# Design review: a minibinder against a YlxR domain-containing protein

Target, a bacterial YlxR domain-containing protein: MMPDPEAEFDPPGDEDEETGPNRRCIVTGTVRPKAELLRFVIAPDDSVVPDPNHRLPGRGIWLSAGRDVVNTAVAKRFFSRAARRPVTVPDDLAGRIETMLVRRCLDGLGLARRAGRAVCGFEKVCAEVRSGRAALILAARDASRDGREKVRALAAGHGGAGTIPVIELFDGTELGSVFGRDTAVHVCLSPGKLASRLVGESALLAGFRQGD

Starting binder, 66 residues: MSRRRFAGLPRRERRKAEKLEILLQWATEILLEAIKNGIKSEAELKEVVSRLRAVRRAMRKELEKE

Predicted structure:
């Protein structure tokens, strides 16, 4: 039976924010740095809200970044257990998280482009890789097999510091939108905080898109 | 070093004030997120308004307590 329906919103105070860099996924039990997990809080209307910036007030509920983990949490009511009361979970929470993470990644790429830290186009990407100025390559996940293989060969066999990471999580239309084009197949970013942040955000997104 | 601006109030009133302050923080974060992401459709706007109305309802309930 559900708890008293007149139970009021009782947000935890600031002291409920745990100290330390690690958190435990409530589904898998895995302990990881906070940046590698998804944070959720219970909103005043008792709904489950993703908190990607780690800024919303309340006790954090943490999950590993994966579609299967989120779907398990919903199906087996892990959020209600963690909140110790009934909560409302939005429809298709995993899909909402994927959309949110894509938006965050593309916004980060846009910032990198405006800062002069990203280029698009196979020949421009090749030039950046050969000169040692590429720290990260993005390749459209819906590109031809030939286009994807060319990028992997480039990333594996060149660059002064070893293999350049390749992220294949975005459609050509998504990448193109950042550069004012209908499509973009190949993008690279220069070394720096913008590239590092995009790698981190993409690692979260991979749990929701990887496996094409 | 929580922001205990209400330390001079009786305990019940202090807790009410603290809860209202947290609810204001929720409203602030909802608006900041909407501004950063941009509102691209009427459906997105309605969702933001609905979340803000939920905060208002929670504040009203808190203020009506004795």
């Amino acid at each position: 039976m559900m708890p008293d329906p007149e139970a009021e919103f009782d947000p935890p105070g600031d002291e409920d924010e745990e100290t330390g860099p690690n958190r435990r996924c409530i589904v898998t039990g895995t302990v990881r740095p906070k940046a590698e997990l998804l944070r959720f809080v219970i909103a005043p209307d008792d709904s489950v809200v993703p908190d990607p910036n780690h800024r919303l007030p309340g006790r954090g509920i943490w999950l590993s970044a994966g579609r299967d983990v989120v779907n398990t949490a919903v199906a087996k009511r892990f959020f209600s257990r963690a909140a110790r009361r009934p909560v409302t979970v939005p429809d298709d929470l995993a899909g909402r998280i994927e959309t949110m993470l894509v938006r965050r990644c593309l916004d980060g790429l846009g910032l990198a482009r405006r800062a002069g830290r990203a280029v698009c186009g196979f020949e421009k990407v090749c030039a950046e890789v050969r000169s040692g100025r590429a720290a990260l390559i993005l390749a459209a996940r819906d590109a031809s097999r030939d286009g994807r293989e060319k990028v992997r060969a480039l990333a594996a066999g060149h660059g002064g510091a070893g293999t350049i990471p390749v992220i294949e999580l975005f459609d050509g239309t998504e990448l193109g939108s950042v550069f004012g084009r209908d499509t973009a197949v190949h993008v690279c970013l220069s070394p720096g905080k913008l590239a590092s942040r995009l790698v981190g955000e993409s690692a979260l997104l991979a749990g929701f898109r990887q496996g094409d | 070093m929580s922001r205990r601006r209400f330390a001079g109030l009786p305990r019940r009133e202090r807790r009410k004030a603290e809860k209202l302050e947290i609810l204001l923080q929720w409203a602030t974060e909802i608006l900041l997120e909407a501004i950063k992401n941009g509102i691209k459709s009427e459906a997105e706007l309605k969702e933001v308004v609905s979340r803000l109305r939920a905060v208002r309802r929670a504040m009203r309930k808190e203020l009506e307590k004795e």

The site comprises target strand residues V41, I42, A43 and V49 and loop residues P44, D45, L56 and P57. Binder helix 1 lays W26 across this largely nonpolar patch, while helix 2 meets target P44 and D45.

All structures and outcomes are computed, not measured. Each candidate is built from, and compared with, the best design so far, called the template.

## The helices along the proline loops

With E18->I and Q25->R, both in helix 1, affinity will probably increase. Binder I18 grazes target P11 and P12, where glutamate made no lasting contact, and R25 stays on target P57. The binder shifts, moving its I22 to target D14 and letting its W26 hydrogen-bond to the target's P57 backbone. Both changes enter the template, and neither can be credited alone.

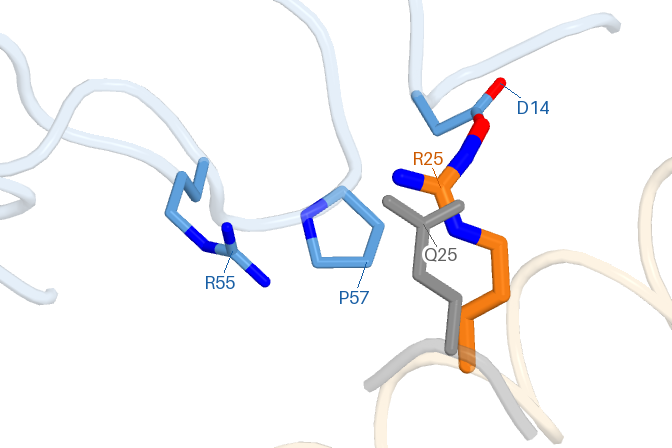
Q25->R near target D14, R55 and P57, with the old side chain gray, the new one orange and target residues blue. Throughout, dashed lines are the polar contacts of just the one model drawn; the text counts only contacts that most of the models share.

With I18->E and A58->L, predicted binding weakens sharply, and the template stands. No reliable pose emerges. In helix 2, binder A58 only brushed target P44, so leucine may lack room, though losing binder I18 could also matter.

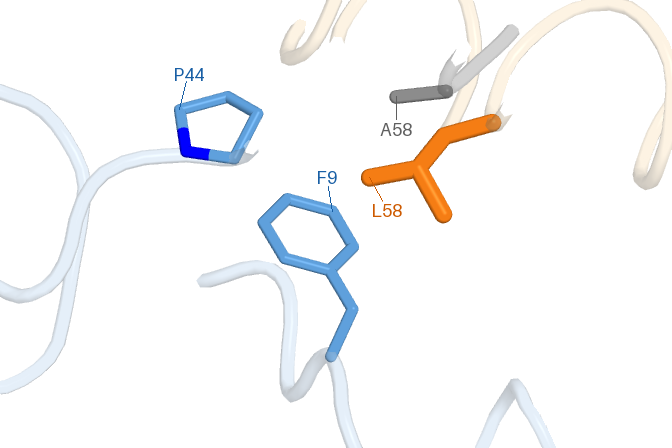
A58->L near target F9 and P44.

Judged against the template, the candidate with I18->V and A54->L has a looser modelled hold and is dropped. The shorter V18 loses touch with target P11 and P12. In helix 2, L54 merely skims target D45, where alanine sat snugly, suggesting that bulk displaces the helix.

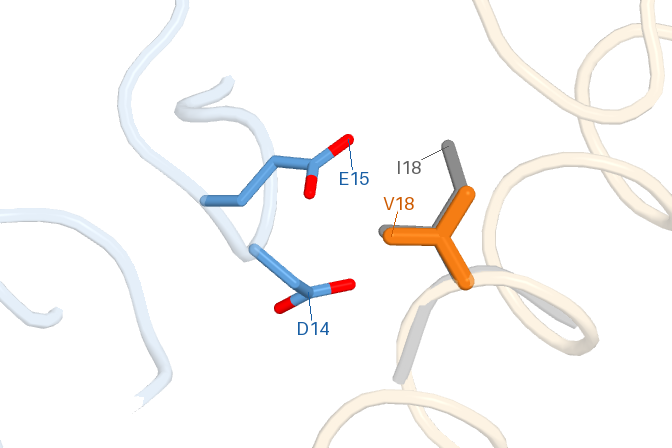
I18->V near target D14 and E15, with the old binder overlaid on the new pose.

## Helix 1 at target L56 and P57

The combined effect of R25->M and E29->K on predicted engagement is negligible, so the template stays. The new side chains still rest on target P57 and L56, respectively. Binder E29's salt bridge to target R55 disappears, while binder R14 gains one to target E15, perhaps in compensation.

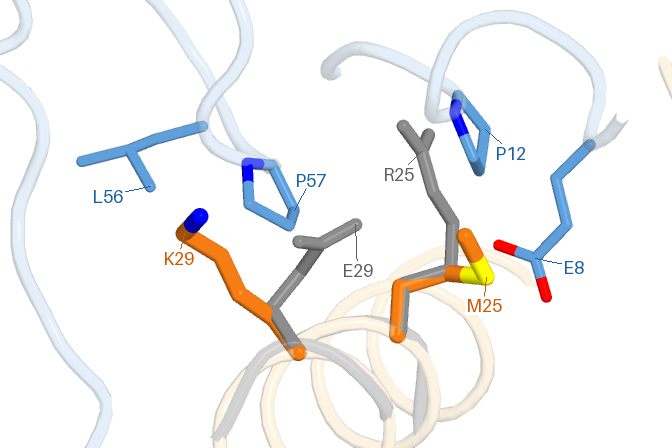
R25->M and E29->K near target E8, P12, L56 and P57, with the old binder overlaid on the new pose.

When introduced together, E21->D and I22->N improve predicted binding, and both are kept. Binder position 21 has no stable contact either way. Whereas I22 lay against target D14, N22 settles on P57, and binder W26 regains target V49. A compact polar side chain may suit this loop edge.

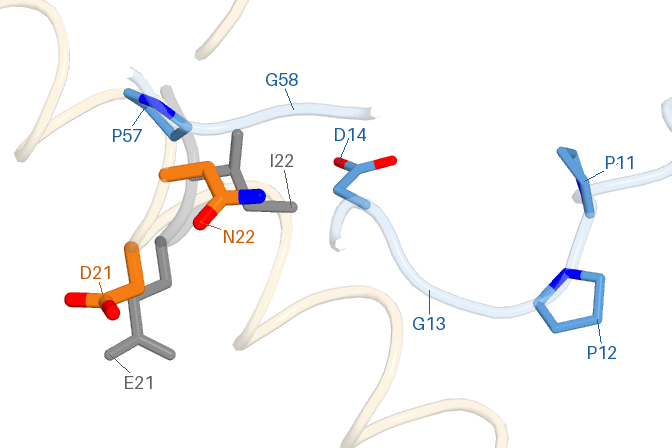
I22->N and E21->D near target P11 to D14, P57 and G58.

## The flanks of the central patch

In the event of R25->H and V55->Y, affinity will probably fall steeply, so neither is retained. Binder position 25 remains on target P57, and 55 on P44, but binder A54 leaves target D45. The large tyrosine ring may lever helix 2 away.

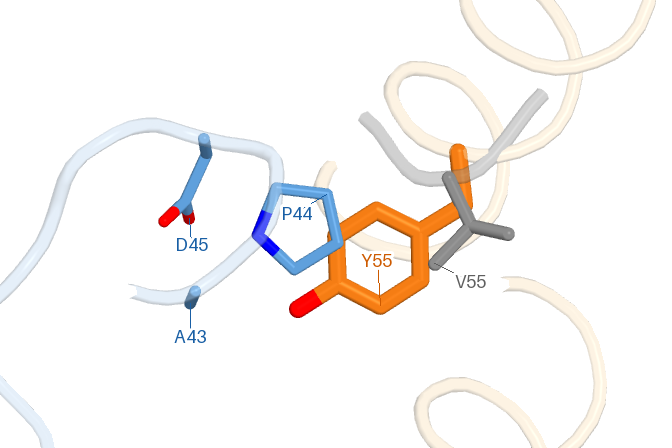
V55->Y near target A43, P44 and D45.

With the reversions I18->E and N22->I, modelled binding weakens greatly, and the template is unchanged. Binder position 18 loses its light touch on target D14, and position 22 moves from target P57 to P11. Binder R5 and K19 also part from target E15 and D14. Glutamate is plausibly unwelcome beside this acidic loop.

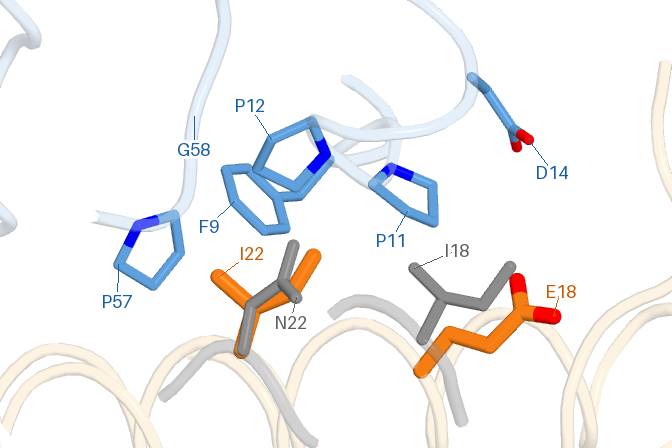
N22->I and I18->E near target P11, D14, P57 and G58.

Against the template, the candidate with K19->P and K65->I has a far looser predicted hold and is set aside. Its placement is uncertain. Binder K19 had rested on target D14, while loop residue K65 had no regular partner. Proline lacks a backbone NH and may disrupt helix 1.

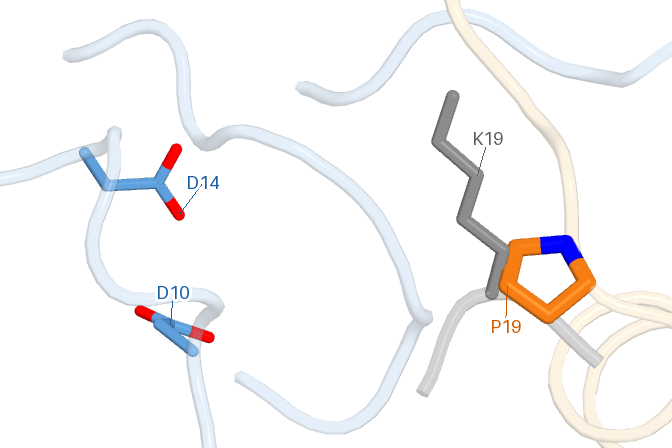
K19->P near target D10 and D14.

The computed effect of K36->F and A54->I is reduced engagement, so neither advances. Binder position 36, in helix 1, loses a marginal contact with target D107. I54 still meets target D45, but binder V55 leaves target P44 and binder W26 loses its hydrogen bond. As with leucine, a larger residue at 54 may unseat the binder.

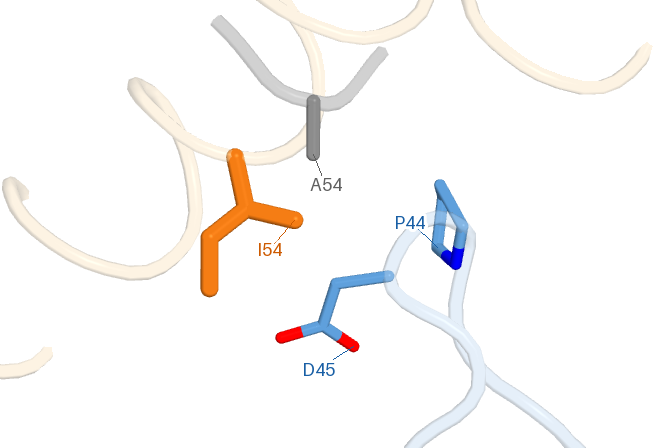
A54->I near target P44 and D45.

## Helix 1 from the acidic loop to the strands

When introduced into the template, K19->R and E29->V are predicted to improve binding, and both carry forward. R19 forms a salt bridge with target D14, against which lysine only rested. V29 gives up the bridge to target R55 but covers P57 as well as L56. Each plausibly suits its surroundings, one acidic and one nonpolar.

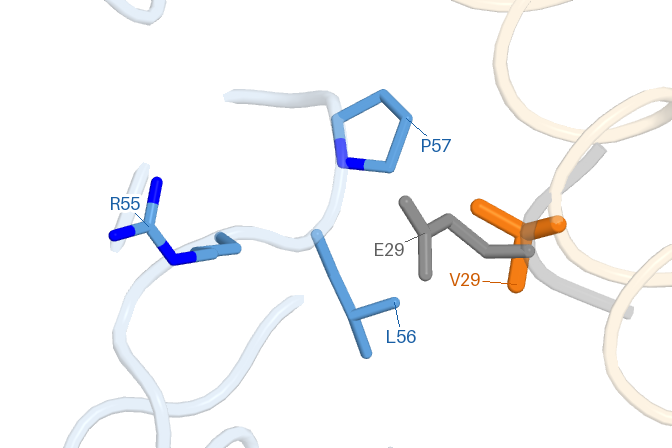
E29->V near target R55, L56 and P57.

In the event of L23->I and W26->F, affinity will probably drop markedly, and the template stands. The binder adopts a different pose, with I23 still on target P44. Phenylalanine lacks tryptophan's ring NH and some of its reach, which may explain the lost hydrogen bond to target P57 and the lost contact with V41.

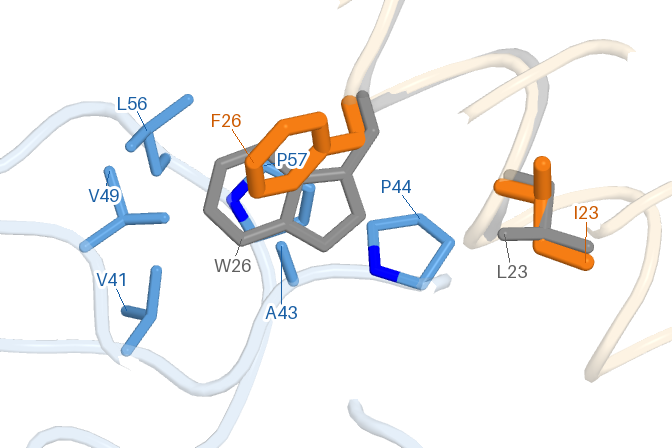
W26->F and L23->I near target V41, P44, L56 and P57, with the old binder overlaid on the new pose.

With I18->V and N22->S, expected binding weakens, and neither is kept. V18 loses isoleucine's glancing contacts with target D14 and D16. S22 hardly reaches target P57, and binder V29 slips off it. Both replacements may simply be too short.

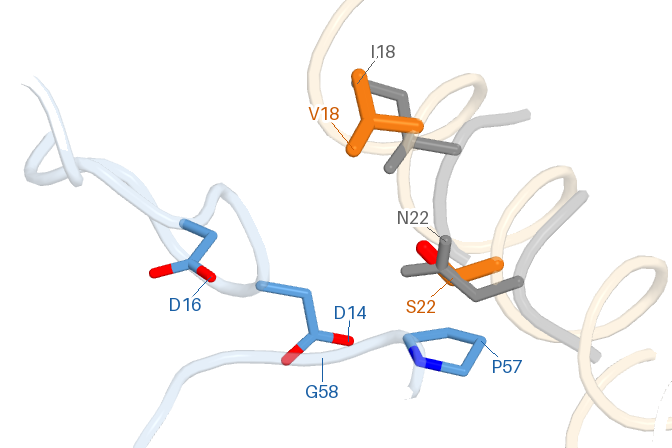
N22->S and I18->V near target D14, D16, P57 and G58.

Judged against the template, the candidate with R15->A and V55->I holds more loosely in the model and is discarded. Alanine removes a salt bridge from helix 1 to target D14, while I55 keeps valine's contact with target P44. Either the lost charge or the added bulk could be responsible.

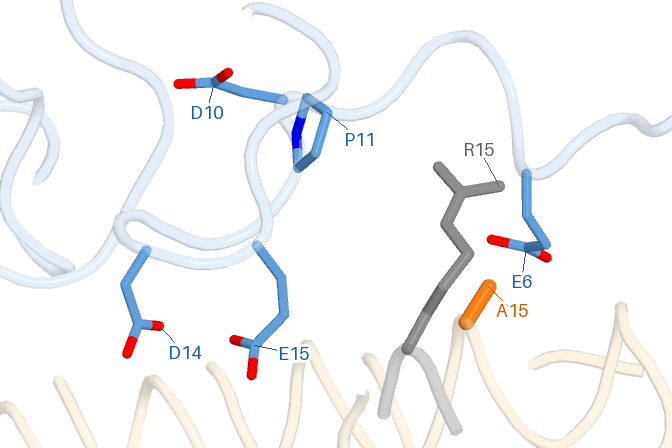
R15->A near target D10, D14 and E15.

The predicted effect of R14->D and R15->Y is much reduced engagement, leaving the template as it is. Binder position 14 has no persistent contact before or after, and Y15 loses the bridge to target D14. Removing these arginines and adding an acid probably lessens attraction to the acidic loop.

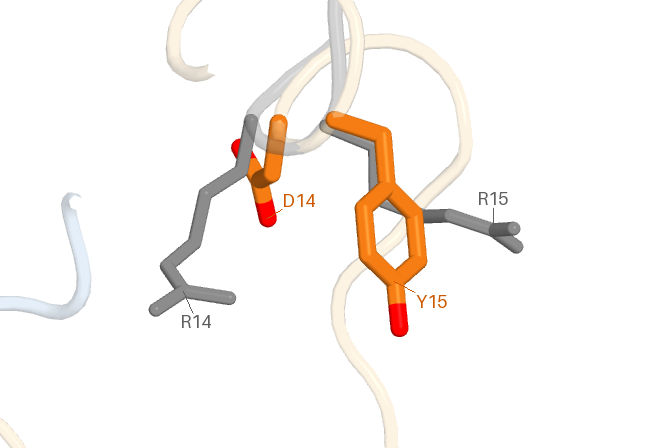
R15->Y and R14->D, with the old binder overlaid on the new pose and no target residue close enough to draw.

When introduced together, N22->M and W26->L severely impair predicted binding and are rejected. There is no trustworthy pose from which to read new contacts. Binder N22 had lain on target P57, and W26 had spanned the central patch. Leucine offers neither that broad ring nor its hydrogen bond, a likely cost, though methionine may contribute.

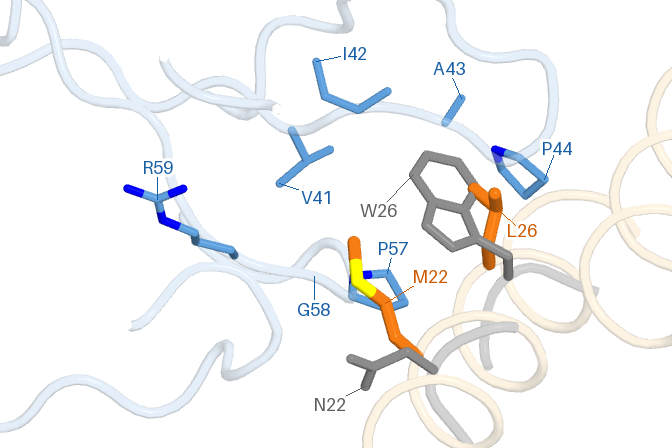
W26->L and N22->M near target V41, P44, P57 and G58, with the candidate overlaid on the template's pose.

In the event of R15->Q and R25->E, affinity will probably stay put, so the template is retained. Q15 trades the bridge to target D14 for a faint contact with G13, and E25 remains on target P57. Binder R5 gains a bridge to target E15, possibly offsetting the loss.

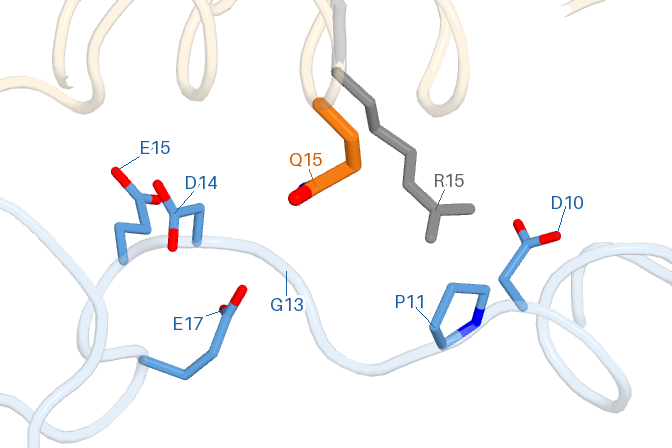
R15->Q near target G13, D14, E15 and E17.

## The whole interface

The best design carries E18->I, K19->R, E21->D, I22->N, Q25->R and E29->V. It is predicted to bind far better than the start, with a confidently modelled interface.

Final binder: MSRRRFAGLPRRERRKAIRLDNLLRWATVILLEAIKNGIKSEAELKEVVSRLRAVRRAMRKELEKE

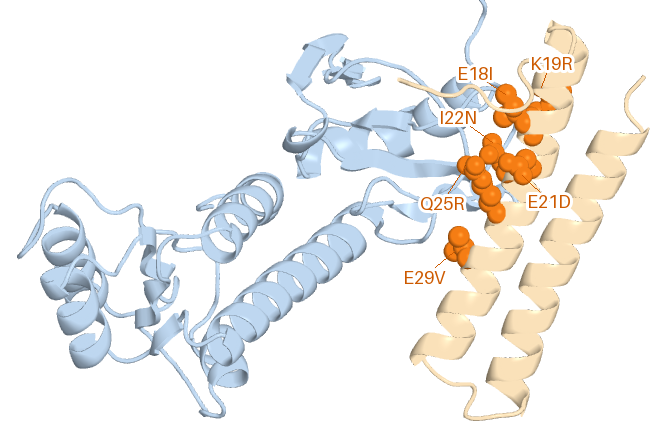
The final complex, with the target pale blue, the binder pale orange and side chains that differ from the start as orange spheres.

Because changes came in pairs, preferences at single positions are inferences. The predictions favor binder W26 at the center, covering target V41, A43, P44, L56 and P57 and hydrogen-bonding to the P57 backbone. Around it, they favor binder N22 on target P57, nonpolar L23 and V55 on target P44, V29 on target L56 and P57, and a small A54 against target D45. Binder position 25 appears to tolerate long side chains of differing charge.

Toward the target's acidic loop, the predictions favor binder I18 and positive charge, with R19 and R15 pairing with target D14, although R15 appears replaceable in some settings. They disfavor acids at binder positions 14 and 18, proline at 19, smaller replacements for W26, and added bulk at 54, 55 and 58.